The target is a non-specific serine/threonine protein kinase from unclassified Candidatus Hydrogenedentes.

Target sequence: MFWIFKRKNKDTTSSDKNVQSSFDDPNKSDLEISQVGPYKILAPIGTGGMGTVYKALDPAKDLLVAVKVLHPKYEEDPKRRKQDFLGKEVMIAASLNHPNIIKMDKNIYETVDKMGRTRRCIVMEYIDGYNLKKHIEERDLTIPQMIDICIKLCHGLDYLHQHGIVHRDVKPANFLFSRDGKQVKIVDFGLSKTTDWTQWFTKEKGGTLIYMSPEQLLKKSLDARSDIFSFGITMYELFSGRHPCEGNDSKQIMGQILSPNFKFPPPSTYNPEITPALDRIILKCLRRKLEHRYQSMTELILDLTRATKSRI

Starting minibinder: SEELIEVLEDMLESAIKYKKEGDKESEKKMKFLIEAMVPYFIEEFGEEKLEKFIKDGELDYEKMLEFLRSQ

Predicted complex (target, then binder):
């Protein structure tokens, strides 16, 4: 998972401190190493469920890259290692070419951590900016900006779906934005990730479970409409500033996702700037039955595009 | 509602299947999800009905499923 790295200035300290506190204090890099393959490690950027991400230099190209060092659990579990088609998924991801999809290197590198454990490493383009979770927390986007971002993200997800890839982990933290606002990138798609329920029983970080579709929670087959549901939760949170479910207990939230008797409030309940058209679009993504949702990102893009014309 | 019953039936059928197969991890996860749905069951059918399906502090999946199928 990519995290945004930036130099401290002005009053962005509270958001940067959240990113900073995931790395700097008790979490000095697990690596004793200043190098991964040809890349020179400069600084940690962030830590997620899959591992730690570092800012690095490609000295041959004089360009920054991001290096994700996978969590040791991906190397120590024989079932995960044997059934982890990481090489294939990295090759597929590296073959993708879309302005809203992170560029990935096809090579998997290895390094050795402080404990002497071999760790696989994935390399991708560096984005100097923030993820969508930060923008939601900072409340620093206008409704037109939010719609524009959503349309770009839908195009990226549609591209993945057209290539037979279901993201399976659509959430605000997996959407990166450059500091100048010109780049919007989807990360951590299609990487052999079965959602690991075991971790949410133990206060799992990142809140991935609260973005799952009903079928994902129930361990059923997933398709593009599963990503549409999770994107619906993401949009709900982006536009209204709130998760569509009530409370902060994961059992309660999962019951609300699963139960047809729980009615998601319209996002405009919490943000009166949200139009009835946007309410309808977001709530359609959140319908529990697959056939009642948008059937593709293309359909969702059409409705979002119409909503930019300030229709009621 | 009919849709609530359908969801609960599917979950109970899955829990019974996992238990029969000896898949303890999947059964534990499905049990947790069924428990998450209990407030909605109580809202629809009453707490008294739910109590009939609890034996030694454990939910009787088969009895609860049989009840739902009769609705």
């Amino acid at each position: 998972m990519f995290w945004i790295f930036k130099r401290k200035n002005k009053d962005t300290t509270s958001s940067d401190k959240n990113v900073q506190s995931s790395f700097d204090d008790p979490n000095k890099s697990d690596l004793e190493i200043s190098q991964v393959g040809p890349y020179k490690i400069l600084a940690p950027i962030g830590t997620g469920g899959m591992g730690t991400v570092y800012k690095a230099l490609d000295p041959a190209k004089d360009l920054l890259v991001a290096v994700k060092v996978l969590h040791p659990k991906y190397e120590e579990d024989p079932k995960r290692r044997k059934q982890d088609f990481l090489g294939k998924e990295v090759m597929i991801a590296a073959s993708l070419n879309h302005p809203n999809i992170i560029k990935m290197d096809k090579n998997i590198y290895e390094t050795v951590d402080k404990m002497g454990r071999t760790r696989r490493c994935i390399v991708m383009e560096y984005i100097d900016g923030y993820n969508l979770k930060k923008h939601i927390e900072e409340r620093d986007l206008t409704i037109p900006q939010m719609i524009d971002i959503c349309i770009k993200l839908c195009h990226g997800l549609d591209y993945l779906h057209q290539h037979g890839i279901v993201h399976r982990d659509v959430k605000p933290a997996n959407f990166l934005f450059s500091r100048d606002g010109k780049q919007v990138k989807i990360v951590d798609f299609g990487l052999s990730k079965t959602t690991d329920w075991t971790q949410w029983f133990t206060k799992e970080k990142g809140g991935t479970l609260i973005y799952m579709s009903p079928e994902q929670l129930l361990k059923k087959s997933l398709d593009a409409r599963s990503d549409i549901f999770s994107f619906g939760i993401t949009m709900y949170e982006l536009f209204s500033g709130r998760h569509p479910c009530e409370g902060n207990d994961s059992k309660q939230i999962m019951g609300q996702i699963l139960s047809p008797n729980f009615k998601f409030p319209p996002p405009s309940t919490y943000n009166p700037e949200i139009t009835p058209a946007l309410d309808r679009i977001i709530l359609k993504c959140l319908r529990r039955k697959l056939e009642h949702r948008y059937q593709s990102m293309t359909e969702l893009i059409l409705d979002l595009t119409r909503a930019t014309k300030s229709r009621i | 509602s009919e849709e609530l019953i359908e969801v609960l039936e599917d979950m109970l059928e899955s829990a019974i299947k996992y238990k029969k197969e000896g898949d303890k991890e999947s059964e534990k996860k499905m049990k947790f999800l069924i428990e998450a749905m209990v407030p909605y069951f109580i809202e629809e059918f009453g707490e008294e009905k739910l109590e009939k399906f609890i034996k030694d502090g454990e939910l009787d999946y088969e009895k609860m499923l049989e009840f739902l199928r009769s609705q």

All structures and binding effects described here are inferred by computation, not observed in experiments.

Problem: How do S1->D, at the binder's N-terminus, and F32->L, in helix 2, affect the starting design?

Solution: The predicted effect is negative. D1 loses serine's hydrogen bond to target N261. L32 still meets target F201 but no longer reaches K251 or M254. Either loss could be responsible, and the starting design remains the incumbent.

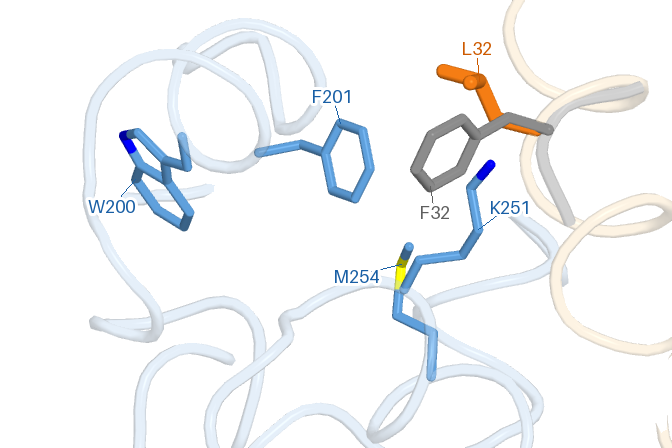
F32->L near target F201, K251 and M254, with the old side chain gray, the new one orange and target residues blue. These views use one predicted model apiece and draw its polar contacts as dashes; the discussion ignores those that don't recur across predictions.

Problem: What does F53->L do in helix 3?

Solution: It is predicted to be neutral and is not kept. Neither side chain makes lasting contact with the target.

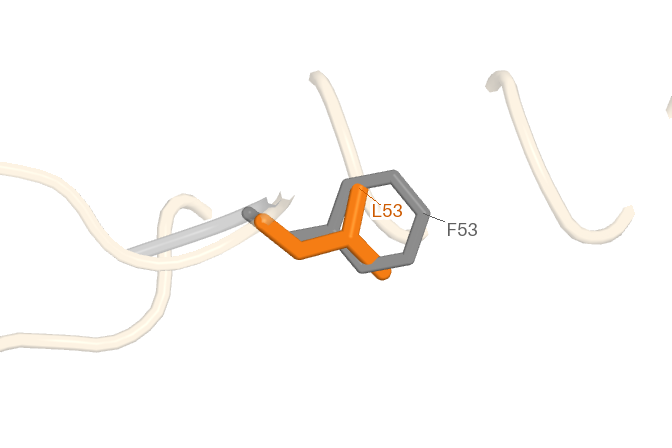
F53->L, with no target residue near enough to draw.

Problem: How does V7->S in helix 1 fare?

Solution: This mutant ranks far worse. Valine rests against target P260, whereas serine only grazes P260 and L258. The binder shifts, and its L4 also leaves P260. A small polar side chain probably cannot support this nonpolar patch.

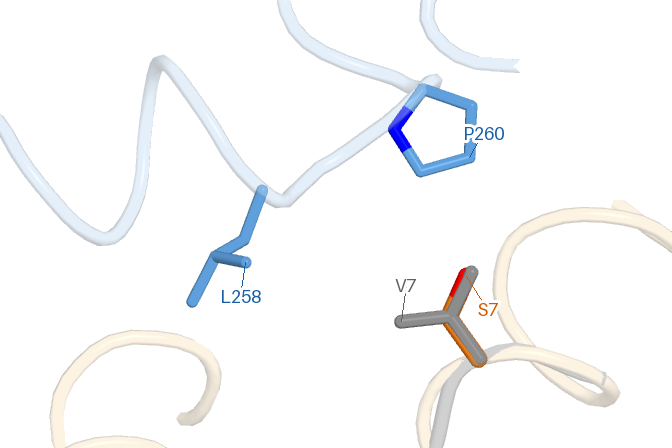
V7->S near target L258 and P260, with the old binder superposed on the new pose.

Problem: What follows from K29->L with M37->F, both in helix 2?

Solution: The mutant is expected to be a weaker binder. L29 removes a positive charge near target K219 and adds contact with T198 and K219, while F37 retains target L258 and S259. However, binder V7 loses target P260 and binder Y40 loses F262. The bulky ring may disturb their seating, but neither substitution is isolated.

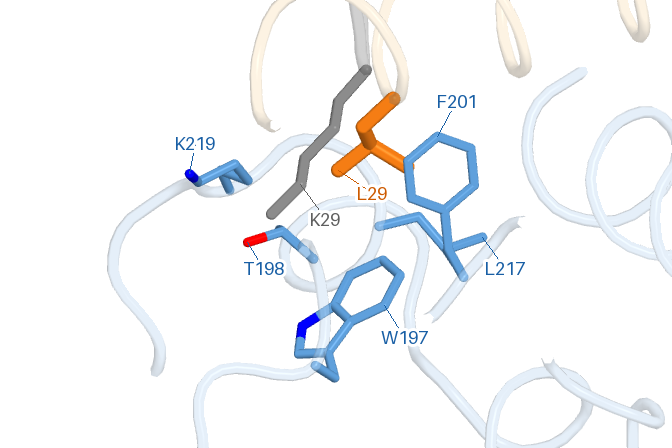
K29->L among target W197, T198, F201 and K219.

Problem: Can L33->M improve helix 2?

Solution: No, it is predicted to be strongly deleterious. Methionine keeps leucine's contacts with target M254 and L258 and adds W200 and L217, so the contacts do not explain the drop. Leucine's compact, branched shape may fit this hydrophobic site better.

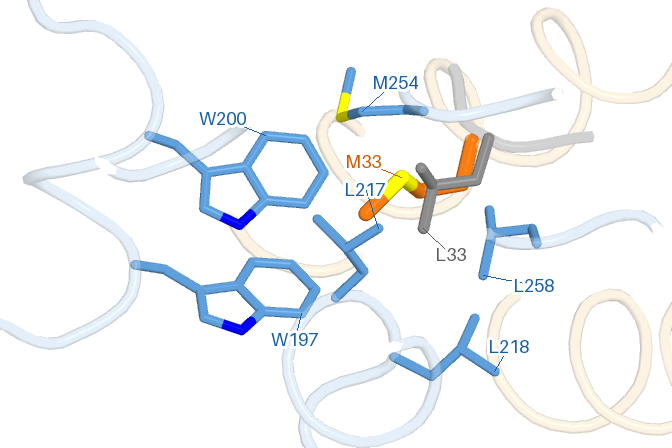
L33->M among target W200, L217, M254 and L258.

Problem: What about L33->Y with Y40->F, also in helix 2?

Solution: The pair ranks far worse. The binder cannot be placed reliably, so its new contacts are unknown. Tyrosine may crowd leucine's site by target M254 and L258, though this mutant alone cannot separate the substitutions.

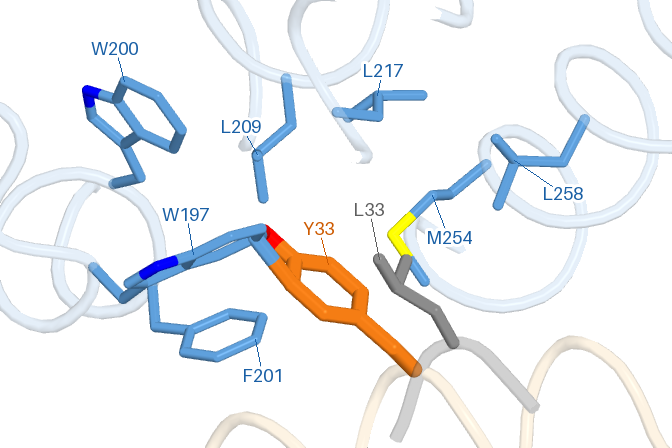
L33->Y near target W200, L217, M254 and L258.

Problem: What is the effect of F32->Y?

Solution: The mutant is expected to be a stronger binder and becomes the incumbent. Tyrosine keeps phenylalanine's contacts with target F201, K251 and M254, while binder S26 loses its hydrogen bond to target K219. The hydroxyl may suit the ring's partly polar surroundings, but no new contact accounts for the gain.

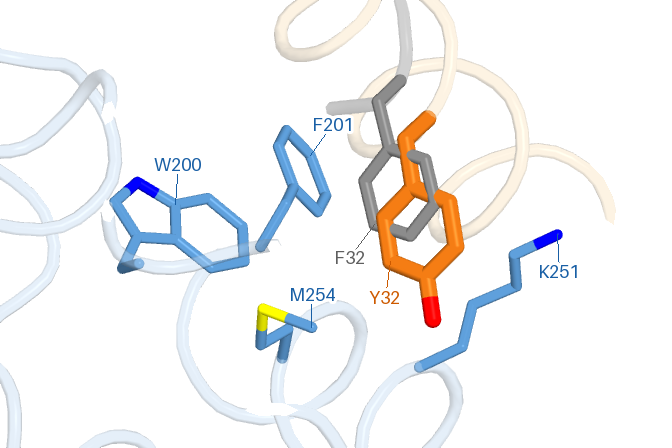
F32->Y beside target F201, K251 and M254.

Problem: With Y32 in place, how does M37->L compare?

Solution: It ranks worse. Both side chains touch target G255, L258 and S259, although binder E6 loses its salt bridge to target K289. Unbranched, flexible methionine may follow this surface more closely.

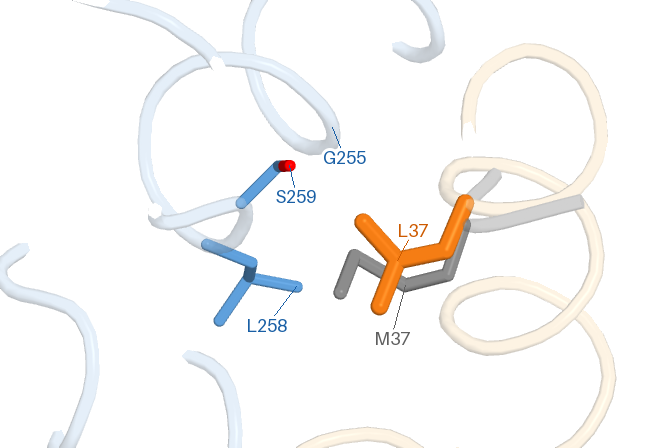
M37->L against target G255, L258 and S259.

Problem: What does V7->L do?

Solution: The predicted effect is negligible, so valine stays. Leucine trades target P260 for L258. Given the serine result, nonpolar bulk seems to matter more here than the exact partner. The salt bridge from binder E6 disappears again, suggesting it is dispensable.

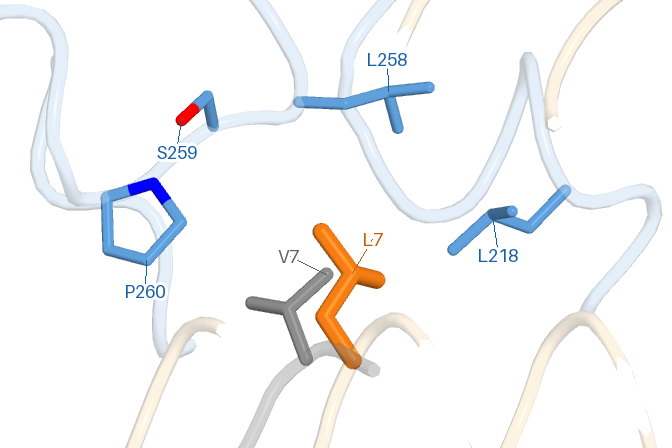
V7->L near target L258 and P260.

Problem: How do the neighboring substitutions A36->E and M37->W perform?

Solution: Their predicted effect is strongly negative, and no dependable binding arrangement emerges. In the incumbent, A36 lies against target K251 and M37 against G255, L258 and S259. Enlarging both may hold helix 2 off the target, despite glutamate's charge complementing K251.

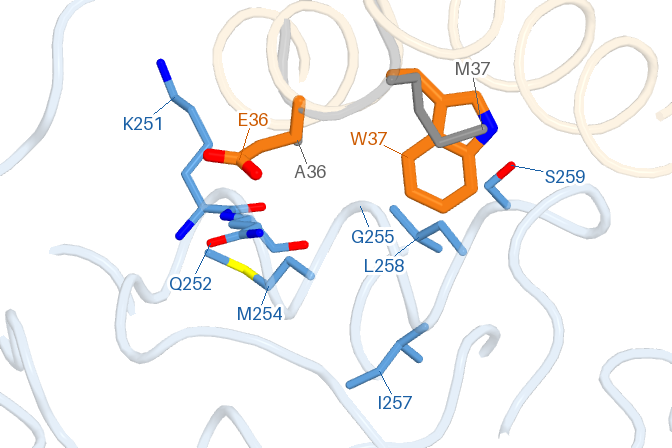
A36->E and M37->W near target K251, G255, L258 and S259, with the mutant superposed on the earlier design's pose.

Problem: What happens with E35->F and I42->V in helix 2?

Solution: Together they are predicted to be deleterious. F35 gives up glutamate's salt bridge to target K251 and finds no stable partner. Position 42 stays off the interface, so the lost charge pair is the likelier cause, although an effect on the binder's fold is possible.

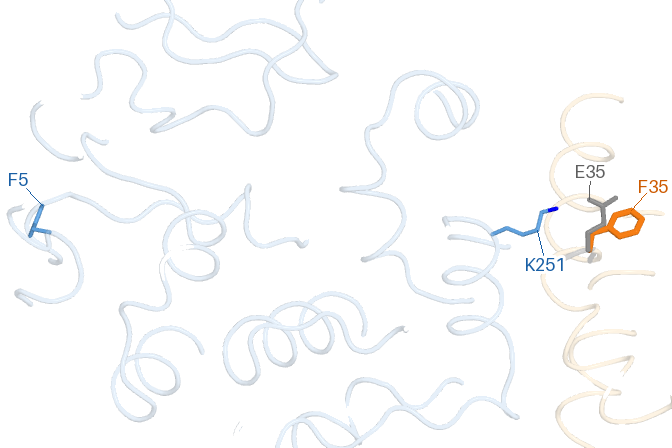
E35->F near target F5 and K251.

Problem: How does D10->E in helix 1 fare alongside K29->H?

Solution: The pair is predicted to be beneficial, giving a new incumbent that also retains Y32. The longer E10 keeps the salt bridge to target K220 and now lies against that lysine. H29 leaves target W197 and T198, keeps F201, touches K219 and hydrogen-bonds to the backbone of L217. Binder S26 regains its hydrogen bond to K219. Mostly uncharged histidine plausibly suits this lysine-rich loop, but either substitution could supply the gain.

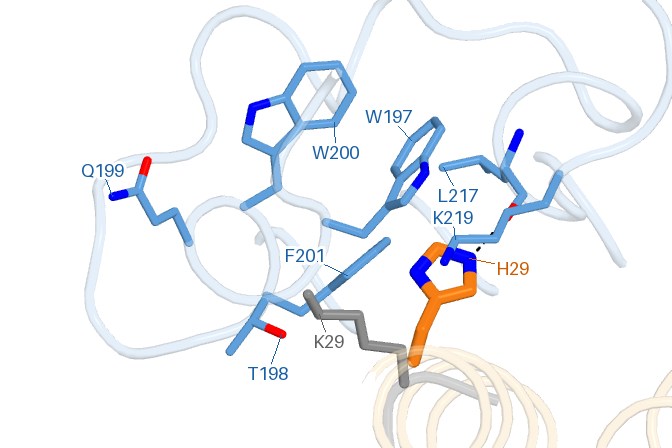
K29->H among target W197, F201, L217 and K219.

Problem: What comes of M30->F in helix 2 combined with Y40->F?

Solution: The mutant ranks about level with the incumbent and is not adopted. F30 adds target K219 to its contact with L218, and F40 adds Q256 to G255, S259 and F262. Touching more residues brings no predicted advantage here.

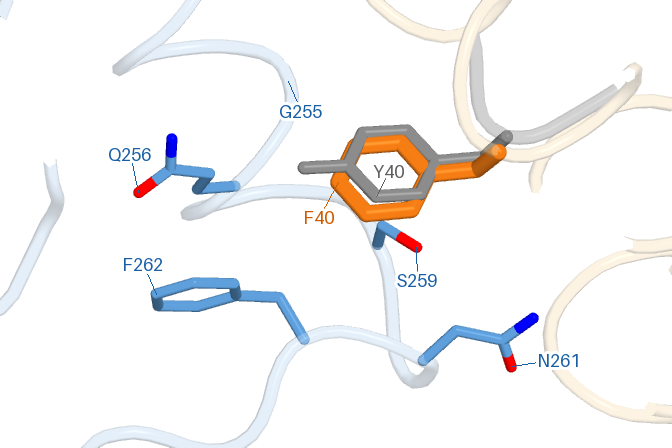
Y40->F beside target G255, Q256, S259 and F262.

Problem: What does Y40->F do alone?

Solution: It is predicted to be neutral, and tyrosine stays. The ring keeps its target partners and adds Q256, while binder S26 loses its hydrogen bond. The hydroxyl appears unnecessary, which points to L33->Y as the likely problem in the earlier pair.

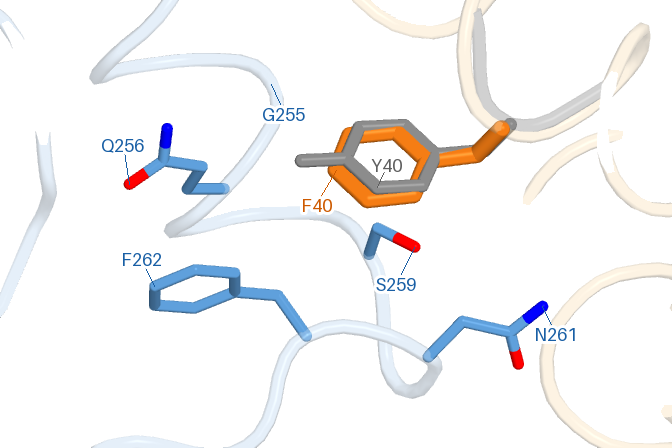
Y40->F on its own, near target G255, Q256, S259 and F262.

The best design carries D10->E, K29->H and F32->Y. It ranks better than the start, and its interface is predicted with confidence.

Final sequence: SEELIEVLEEMLESAIKYKKEGDKESEKHMKYLIEAMVPYFIEEFGEEKLEKFIKDGELDYEKMLEFLRSQ

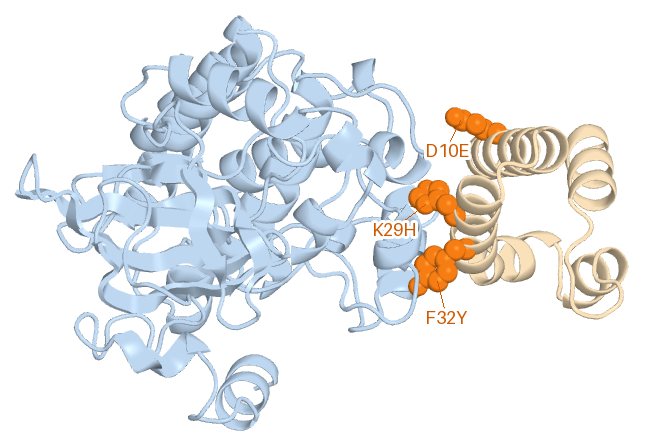
The final complex, with the target pale blue, the binder pale orange and changed side chains as orange spheres.

The predictions favor a closely fitted hydrophobic center on binder helix 2: leucine at 33 against target L217, L218, M254 and L258, and methionine at 37 along G255, L258 and S259. Aromatic rings flank it, preferably tyrosine at 32 by target F201, K251 and M254, and either tyrosine or phenylalanine at 40 by F262. On helix 1, valine or leucine at 7 suits the patch around target L258 and P260.

Around this center, the predictions favor glutamates at binder positions 10 and 35, facing target K220 and K251, and histidine at 29 by the L217 backbone, though each was tested only in a paired substitution. They argue against serine at 7, replacing L33 or M37, enlarging 36 and 37 together, and judging a side chain merely by how many target residues it reaches.